Student: One leucine on a helix of FliT, a flagellar protein from Pseudidiomarina, sits ringed by the side chains of a nanobody. How does the rest of the interface fit around it?

The target is: MSYQALLEHSNKMLDSVRNGDWDTLIETEVEYVREVERLSYAESGVELSDEQKLQKMTLLHTIMDQDREIRERLIERRAKLEETLLSMQKKQQLEHSYRN

The starting nanobody is: QVQLVESGGGLVQAGGSLRLSCTASGRTSSIAVVAWFRQAPGKEREFLATVFLSTGATYYMDSVKGRFTISRDKGKNTVYLQMDSLKPEDTAVYYCTALLRDDLDEYYWGQGTQVTVSS

The two are predicted to dock like this:
């Protein structure tokens, strides 16, 4: 059982967020969720060795840490988009007032 | 591309203490976790403790909890295992190992250091 693919998707999601590549983030998230579901099903009823338990713990710890940064950057992006939309609404209202 | 070297093993009387060191070289910035395992003659390798290098979080197996302490230096190139209240059943070869953030399927192992606890 390999955790490498899940880690690769999470790393790609993190890189995408850091570079502002939102299209890649969305596409990779779909693949990430699919992989999580596949591993969850594959692990049902399986007893892990000590080495496999450490690999899983390490994966989960890494992904949770990366997920926190991804969430923080998404919140920041949403706030920036809201600010931009409000600014555009004010500009549109002001232009409308001056013309009329 | 990571090499690990254990040191600090030796002979100690029951109730005594030892500190093991694990020094990493190579792609040390890519290490996600360092862990200690041990193997007694005729037994399977046993996980003992780990430290996650990004957060400093630690985890211990019940058999060593309260007696063993894992720690690291500032550079994260050396990880220690402080072993207190040693028992004859702690006699084993102790190994440090690492997993890298970019390849969790491959363990990097040291050559091991012998710890012998006499009664």
């Amino acid at each position: 059982m390999s955790y490498q693919a899940l880690l690769e998707h999470s790393n790609k999601m993190l890189d995408s967020v850091r570079n502002g590549d939102w299209d890649t983030l969305i596409e990779t998230e779909v693949e990430y969720v699919r992989e999580v579901e596949r591993l969850s099903y594959a692990e049902s009823g399986v007893e892990l060795s000590d080495e496999q338990k450490l690999q899983k713990m390490t994966l989960l710890h890494t992904i949770m840490d990366q997920d926190r940064e991804i969430r923080e950057r998404l919140i920041e992006r949403r706030a920036k988009l809201e600010e931009t939309l409000l600014s555009m609404q004010k500009k549109q209202q002001l232009e409308h007032s001056y013309r009329n | 591309q990571v090499q690990l070297v254990e040191s600090g093993g030796g002979l100690v009387q029951a109730g005594g203490s030892l500190r093991l060191s694990c020094t990493a070289s190579g792609r040390t910035s890519s290490i996600a976790v360092v862990a200690w395992f041990r193997q007694a003659p005729g037994k399977e390798r046993e996980f003992l403790a780990t430290v996650f290098l990004s957060t400093g979080a630690t985890y211990y197996m019940d058999s060593v909890k309260g007696r063993f302490t894992i720690s690291r230096d500032k550079g994260k190139n050396t990880v220690y295992l402080q072993m207190d209240s040693l028992k004859p059943e702690d006699t084993a070869v102790y190994y440090c190992t690492a997993l890298l953030r970019d390849d969790l399927d491959e363990y990097y192992w040291g050559q091991g250091t012998q710890v012998t606890v006499s009664s």

Tutor: Every structure and binding outcome here is predicted, not measured. Numbering runs sequentially along each chain, without an antibody scheme. Your leucine is target Leu54, surrounded by binder Ala35, Phe37, Phe47, Thr50, Leu99 and Tyr107. The binder's CDR2 loop lies further along that helix, at target Met57, Thr58 and His61, while CDR3 reaches across to target Gln4 and Leu7. Each variant is built on the incumbent, the best design so far, and compared with it.

Student: What does T50I do?

Tutor: It weakens predicted binding. Thr50, in CDR2, rests against target Leu54. Isoleucine might seem a natural partner for leucine, but the variant has no reliable docked position, so crowding is only a guess.

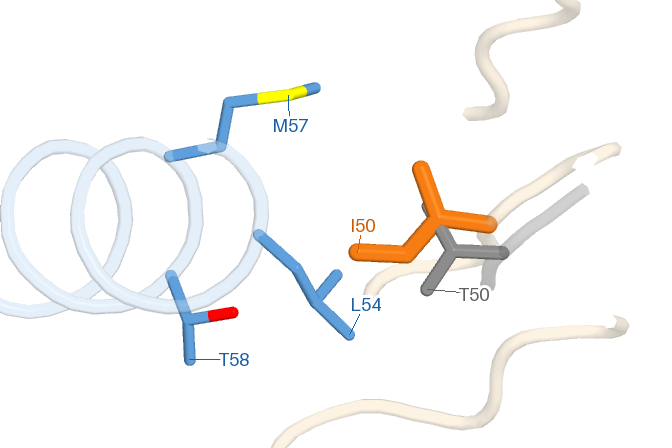
T50I is shown by target Leu54, Met57 and Thr58, with the old side chain gray, the new one orange and target residues blue. In every panel, a dashed line is a polar contact in that particular model; the text counts only contacts that most of the models share.

Student: What about F52L with A57Q?

Tutor: That variant is far less likely to bind, by the model. In CDR2, Phe52 lies across target Met57, Thr58 and His61, while Ala57 grazes His61. The variant cannot be placed with confidence, and this pair alone doesn't tell us which substitution is responsible.

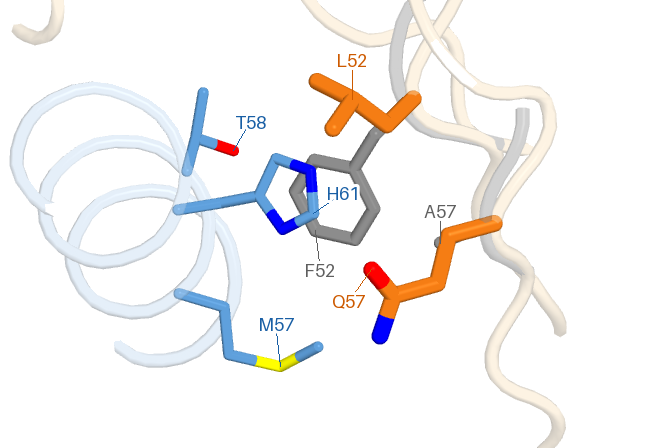
F52L and A57Q are overlaid on the earlier pose beside target Met57, Thr58 and His61.

Student: And F52R with D103I?

Tutor: Predicted binding is much weaker. A flexible, charged chain replaces the ring at 52, and CDR3 loses an aspartate that brushes target Gln4. Lost aromatic packing is plausible, but there is no dependable pose, and either substitution could contribute.

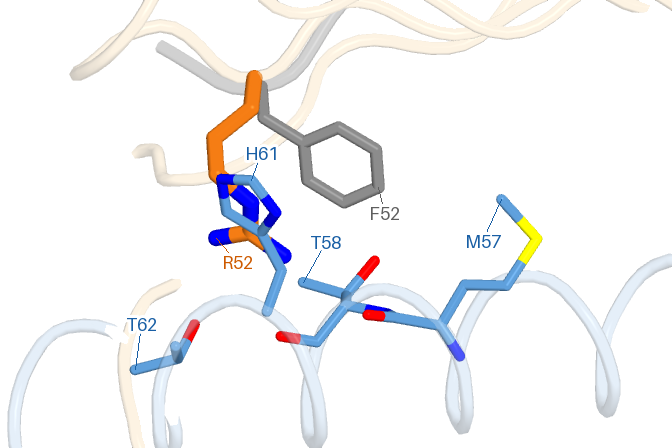
F52R is overlaid on the earlier pose near target Met57, Thr58, His61 and Thr62.

Student: How does F52Y fare alongside L104V?

Tutor: It is far inferior by the score. Tyrosine keeps the ring but adds a hydroxyl. Valine shortens binder Leu104, which nestles against target Leu7, Thr58 and Leu59. Either could spoil a close fit, and the model finds no convincing arrangement to inspect.

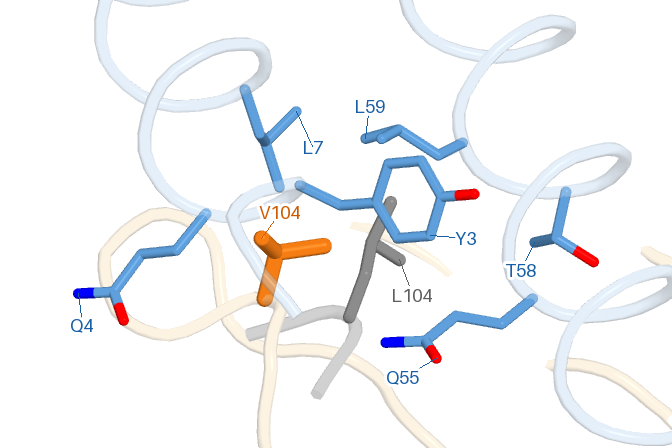
L104V is shown among target Leu7, Gln55, Thr58 and Leu59.

Student: What happens with D103N?

Tutor: It is expected to help, and this variant becomes the incumbent. Asparagine keeps roughly the shape of aspartate without its charge. Both only skim target Gln4, so the contacts don't explain the gain.

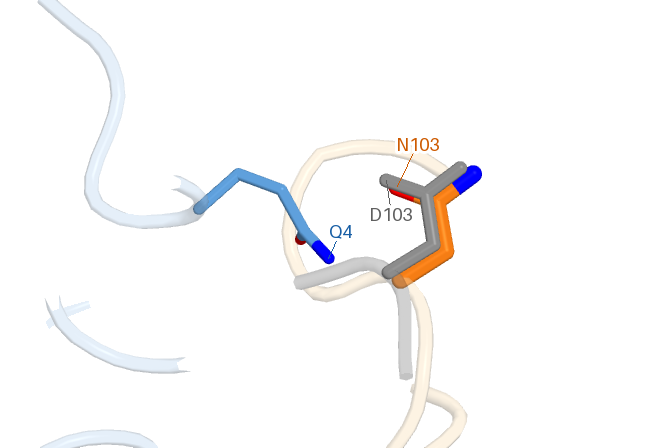
D103N is shown beside target Gln4.

Student: And D105G, in the same loop?

Tutor: That is predicted to be damaging. Binder Asp105 hydrogen-bonds to target Ser2, whereas glycine makes only glancing contact with target Gln4 and Gln55. The missing bond, or a floppier CDR3, could account for the loss. Asp105 stays.

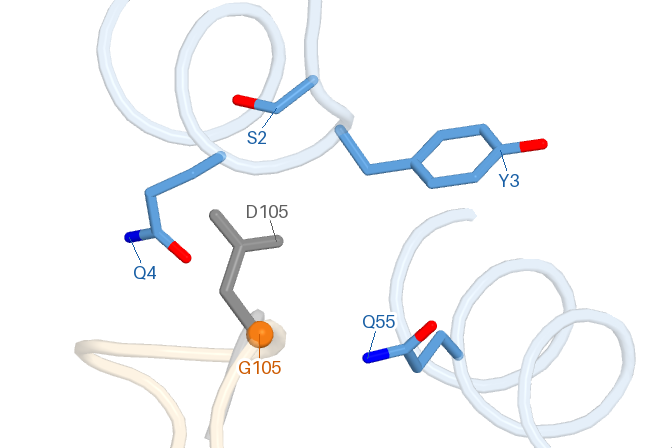
D105G is shown with target Ser2, Tyr3, Gln4 and Gln55.

Student: What does L104S do?

Tutor: It makes binding far less likely, by the model. Binder Leu104 bridges two target helices, touching Leu7 on one and Thr58 and Leu59 on the other, while its backbone hydrogen-bonds to target Gln4 and Gln55. No trustworthy pose emerges with serine, which is probably too small and polar to fill that space.

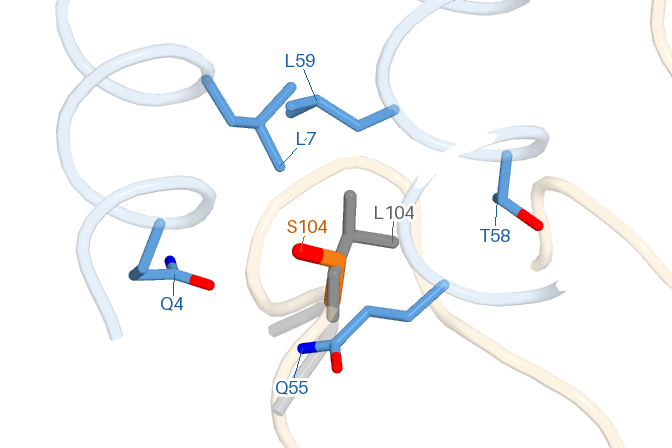
L104S is shown among target Gln4, Leu7, Gln55, Thr58 and Leu59.

Student: How about F52I?

Tutor: Predicted binding is much weaker, and here position 52 alone is responsible. The variant's placement is uncertain. Isoleucine is hydrophobic too, so I infer that the surface formed by target Met57, Thr58 and His61 suits phenylalanine's flat shape in particular.

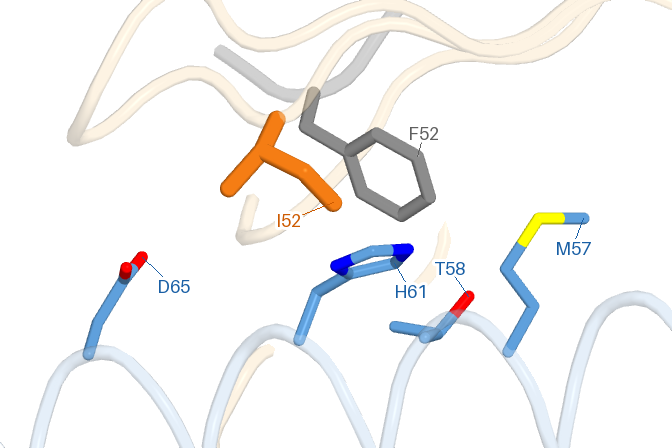
F52I is shown near target Met57, Thr58, His61 and Asp65.

Student: What comes of L104I together with Y107F?

Tutor: This variant is superior by the score, and both substitutions join D103N in the incumbent. Binder Ile104 keeps leucine's packing partners and backbone hydrogen bonds, and also reaches target Tyr3. Binder Phe107 still lies against target Glu51 and Gln55, but gives up tyrosine's contact with Leu54 and its hydrogen bond to the Glu51 backbone. Elsewhere, new contacts include binder Phe47 against target Met57. Better packing may outweigh the lost bond, though neither substitution can take the credit alone.

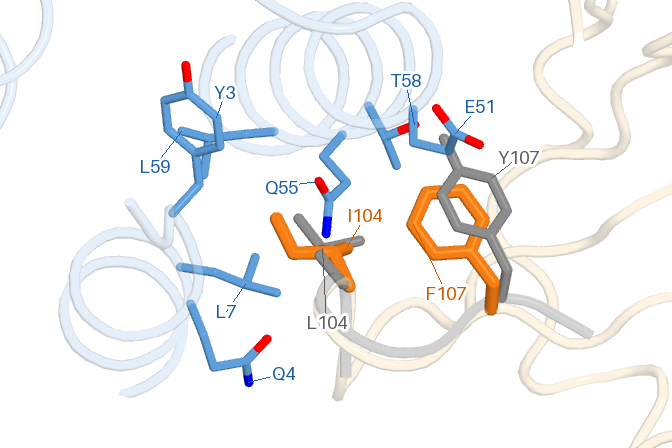
L104I and Y107F are shown with target Tyr3, Leu7, Glu51, Gln55, Thr58 and Leu59.

Student: And R101K?

Tutor: Predicted binding is essentially unchanged, so the incumbent keeps arginine. Both side chains are positive, and from this CDR3 position both scarcely reach target Leu7 and Asn11.

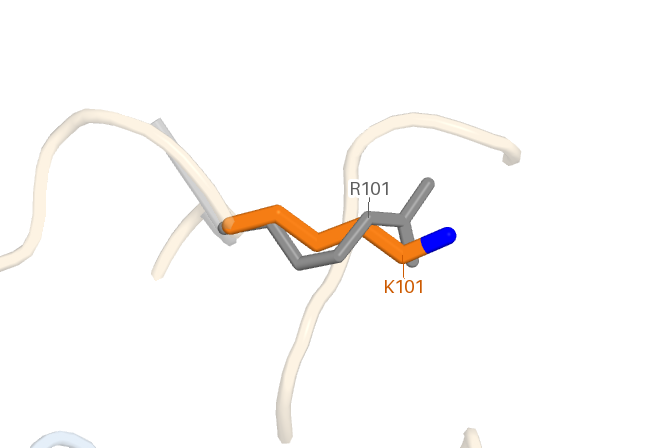
R101K is shown with no target residue near enough to draw.

Student: What about A32G, in CDR1?

Tutor: It is predicted to be advantageous and is carried forward. Binder Ala32 just brushes target Thr58, and glycine makes no lasting contact at all. Removing the methyl might let the loop settle differently, but the contacts offer no explanation.

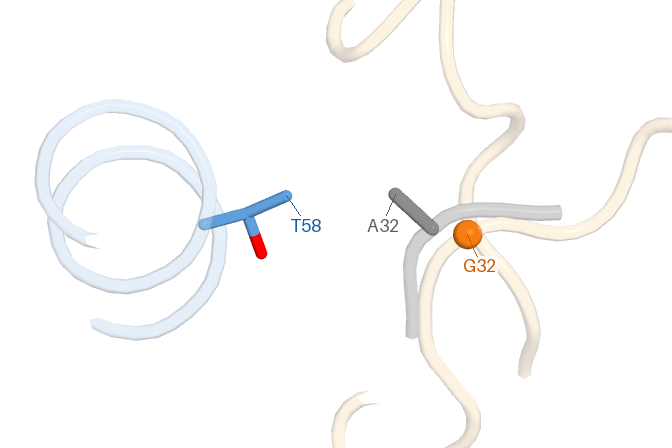
A32G is shown near target Thr58.

Student: How does F107I compare?

Tutor: It is about level by the score, and Phe107 stays. Isoleucine meets the same target residues, Glu51 and Gln55, suggesting that a ring isn't essential here. Other contacts shift both ways: binder Trp109 reaches target Glu51, for example, while binder Phe52 leaves target Met57.

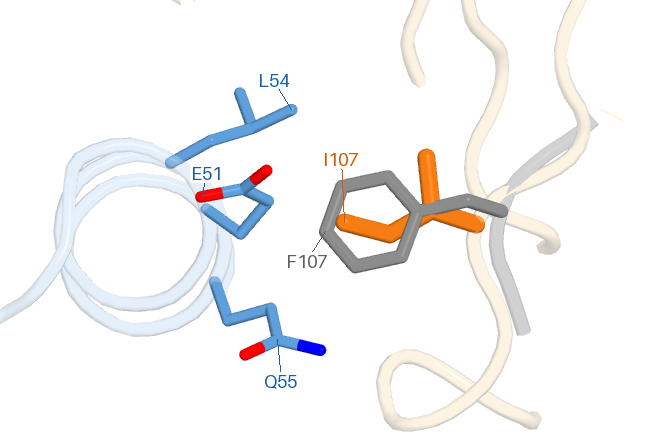
F107I is shown beside target Glu51, Leu54 and Gln55.

Student: What does A35M do?

Tutor: It is expected to hurt. Both alanine and methionine touch target Leu54 from CDR1. With methionine, however, the binder's framework loses contacts: Phe37 parts from target Asp50 and Glu51, and the Phe47 backbone no longer hydrogen-bonds to Asp50. The longer side chain may prop the surfaces apart.

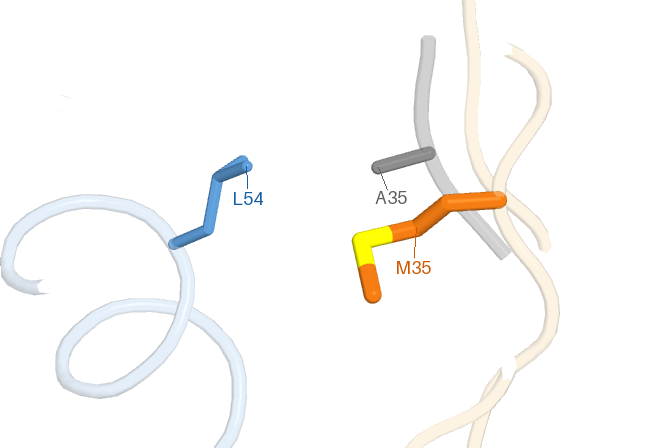
A35M is shown against target Leu54.

Student: And A57S with Y59L?

Tutor: The pair weakens predicted binding. Binder Ser57 grazes target His61 as alanine does, and binder Leu59 touches target Met57 as tyrosine does. A ring may cover methionine better, but the partners are unchanged and the two effects can't be separated.

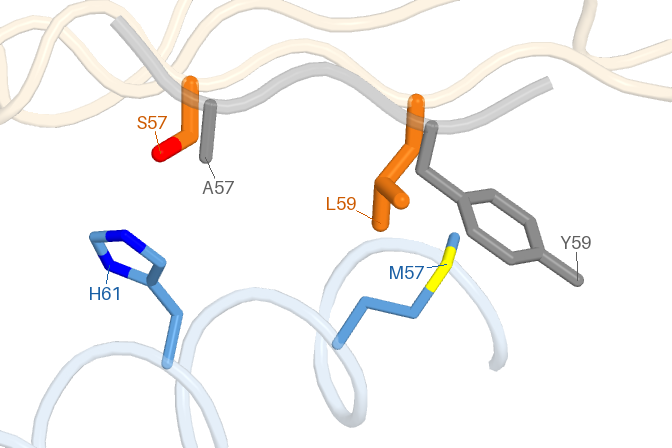
Y59L and A57S are shown with target Met57 and His61.

Student: What happens with T55D?

Tutor: It is predicted to be tolerated, without displacing the incumbent. Binder Thr55 both hydrogen-bonds to target His61 and leans against it. Aspartate keeps the bond, loses the packing and puts its negative charge near target Asp65. Any repulsion seems small or is offset.

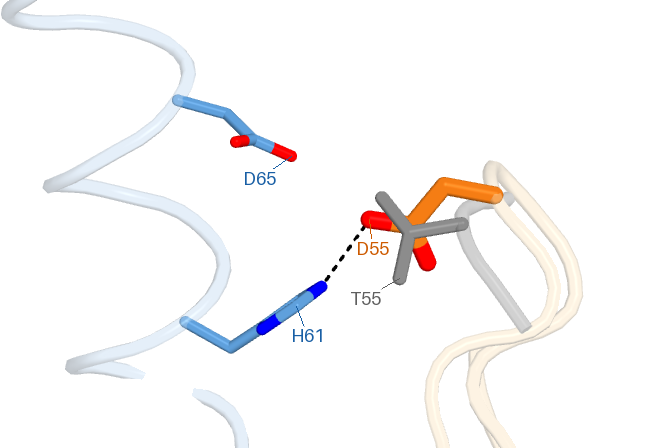
T55D is shown near target His61 and Asp65.

Student: How about T55M with F107M?

Tutor: That variant is less likely to bind, by the model. Binder Met55 has no stable target contact, so the bond to target His61 is gone. Binder Met107 still meets target Glu51 and Gln55, while binder Phe47 slips off target Leu54. The lost bond is a reasonable suspect, although neither substitution appears alone.

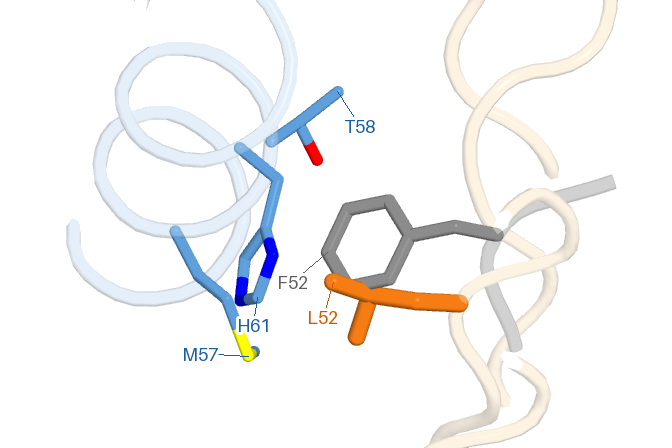
F107M is shown beside target Glu51, Leu54 and Gln55.

Student: What does F52L do by itself?

Tutor: It is predicted to be severely damaging, even without A57Q. Leucine touches target Met57 and His61 but misses Thr58. The framework also loosens, with binder Phe37 losing target Asp50 and binder Phe47 losing target Leu54 and Met57. The ring at 52 may help seat this whole face of the nanobody.

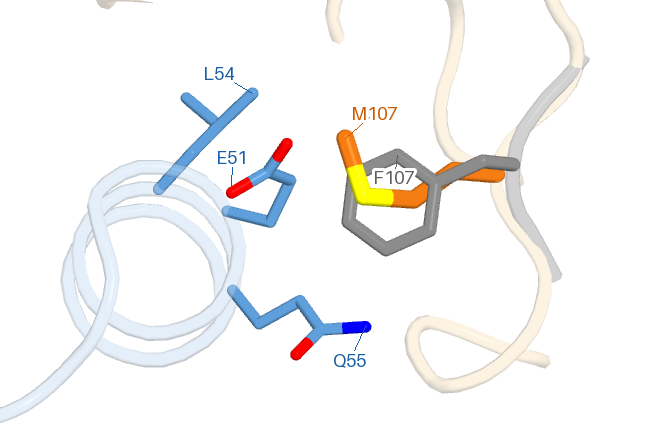
F52L is shown with target Met57, Thr58 and His61.

Student: And A57V?

Tutor: It makes little difference by the score, so Ala57 remains. Valine turns a glancing touch on target His61 into closer packing, a reminder that an added contact need not strengthen predicted binding.

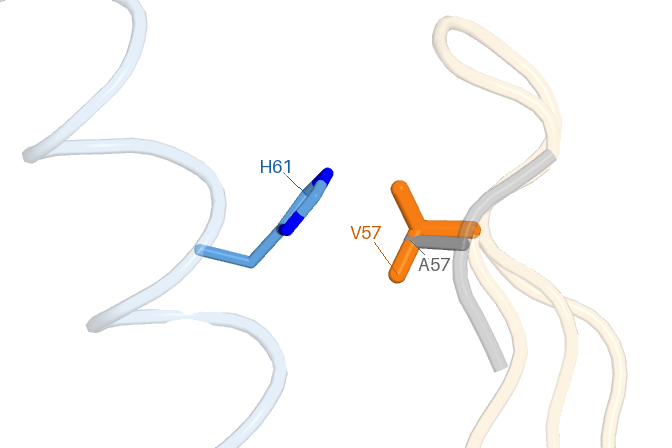
A57V is shown beside target His61.

Student: Which design comes out best overall?

Tutor: The one carrying A32G, D103N, L104I and Y107F. It is far superior to the start by the score, and its interface is predicted with moderate confidence.

Its sequence is: QVQLVESGGGLVQAGGSLRLSCTASGRTSSIGVVAWFRQAPGKEREFLATVFLSTGATYYMDSVKGRFTISRDKGKNTVYLQMDSLKPEDTAVYYCTALLRDNIDEFYWGQGTQVTVSS

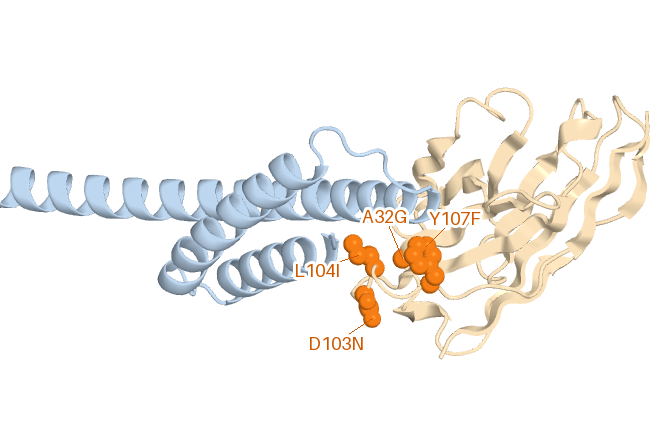
The final complex has the target in pale blue and the binder in pale orange, with A32G, D103N, L104I and Y107F marked by orange spheres.

Student: So what does this target want from a binder?

Tutor: The predictions favor closely fitted hydrophobic side chains. Binder position 52 wants phenylalanine across target Met57, Thr58 and His61. Position 104 wants isoleucine or leucine between target Leu7 and Leu59, with its backbone bonded to Gln4 and Gln55. Around target Leu54, the favored arrangement is small binder residues, Ala35 and Thr50, beside the framework rings of Phe37 and Phe47. Position 107 accepts phenylalanine or isoleucine against target Glu51 and Gln55.

At the edges, the predictions favor Asp105 bonding to target Ser2, and threonine or aspartate at 55 bonding to target His61. They also prefer binder Gly32 and Asn103, for reasons the contacts leave open. They argue against replacing Phe52, putting a small polar residue at 104, stripping the side chain from 105, or adding bulk at 35 or 50 beside the target's central leucine.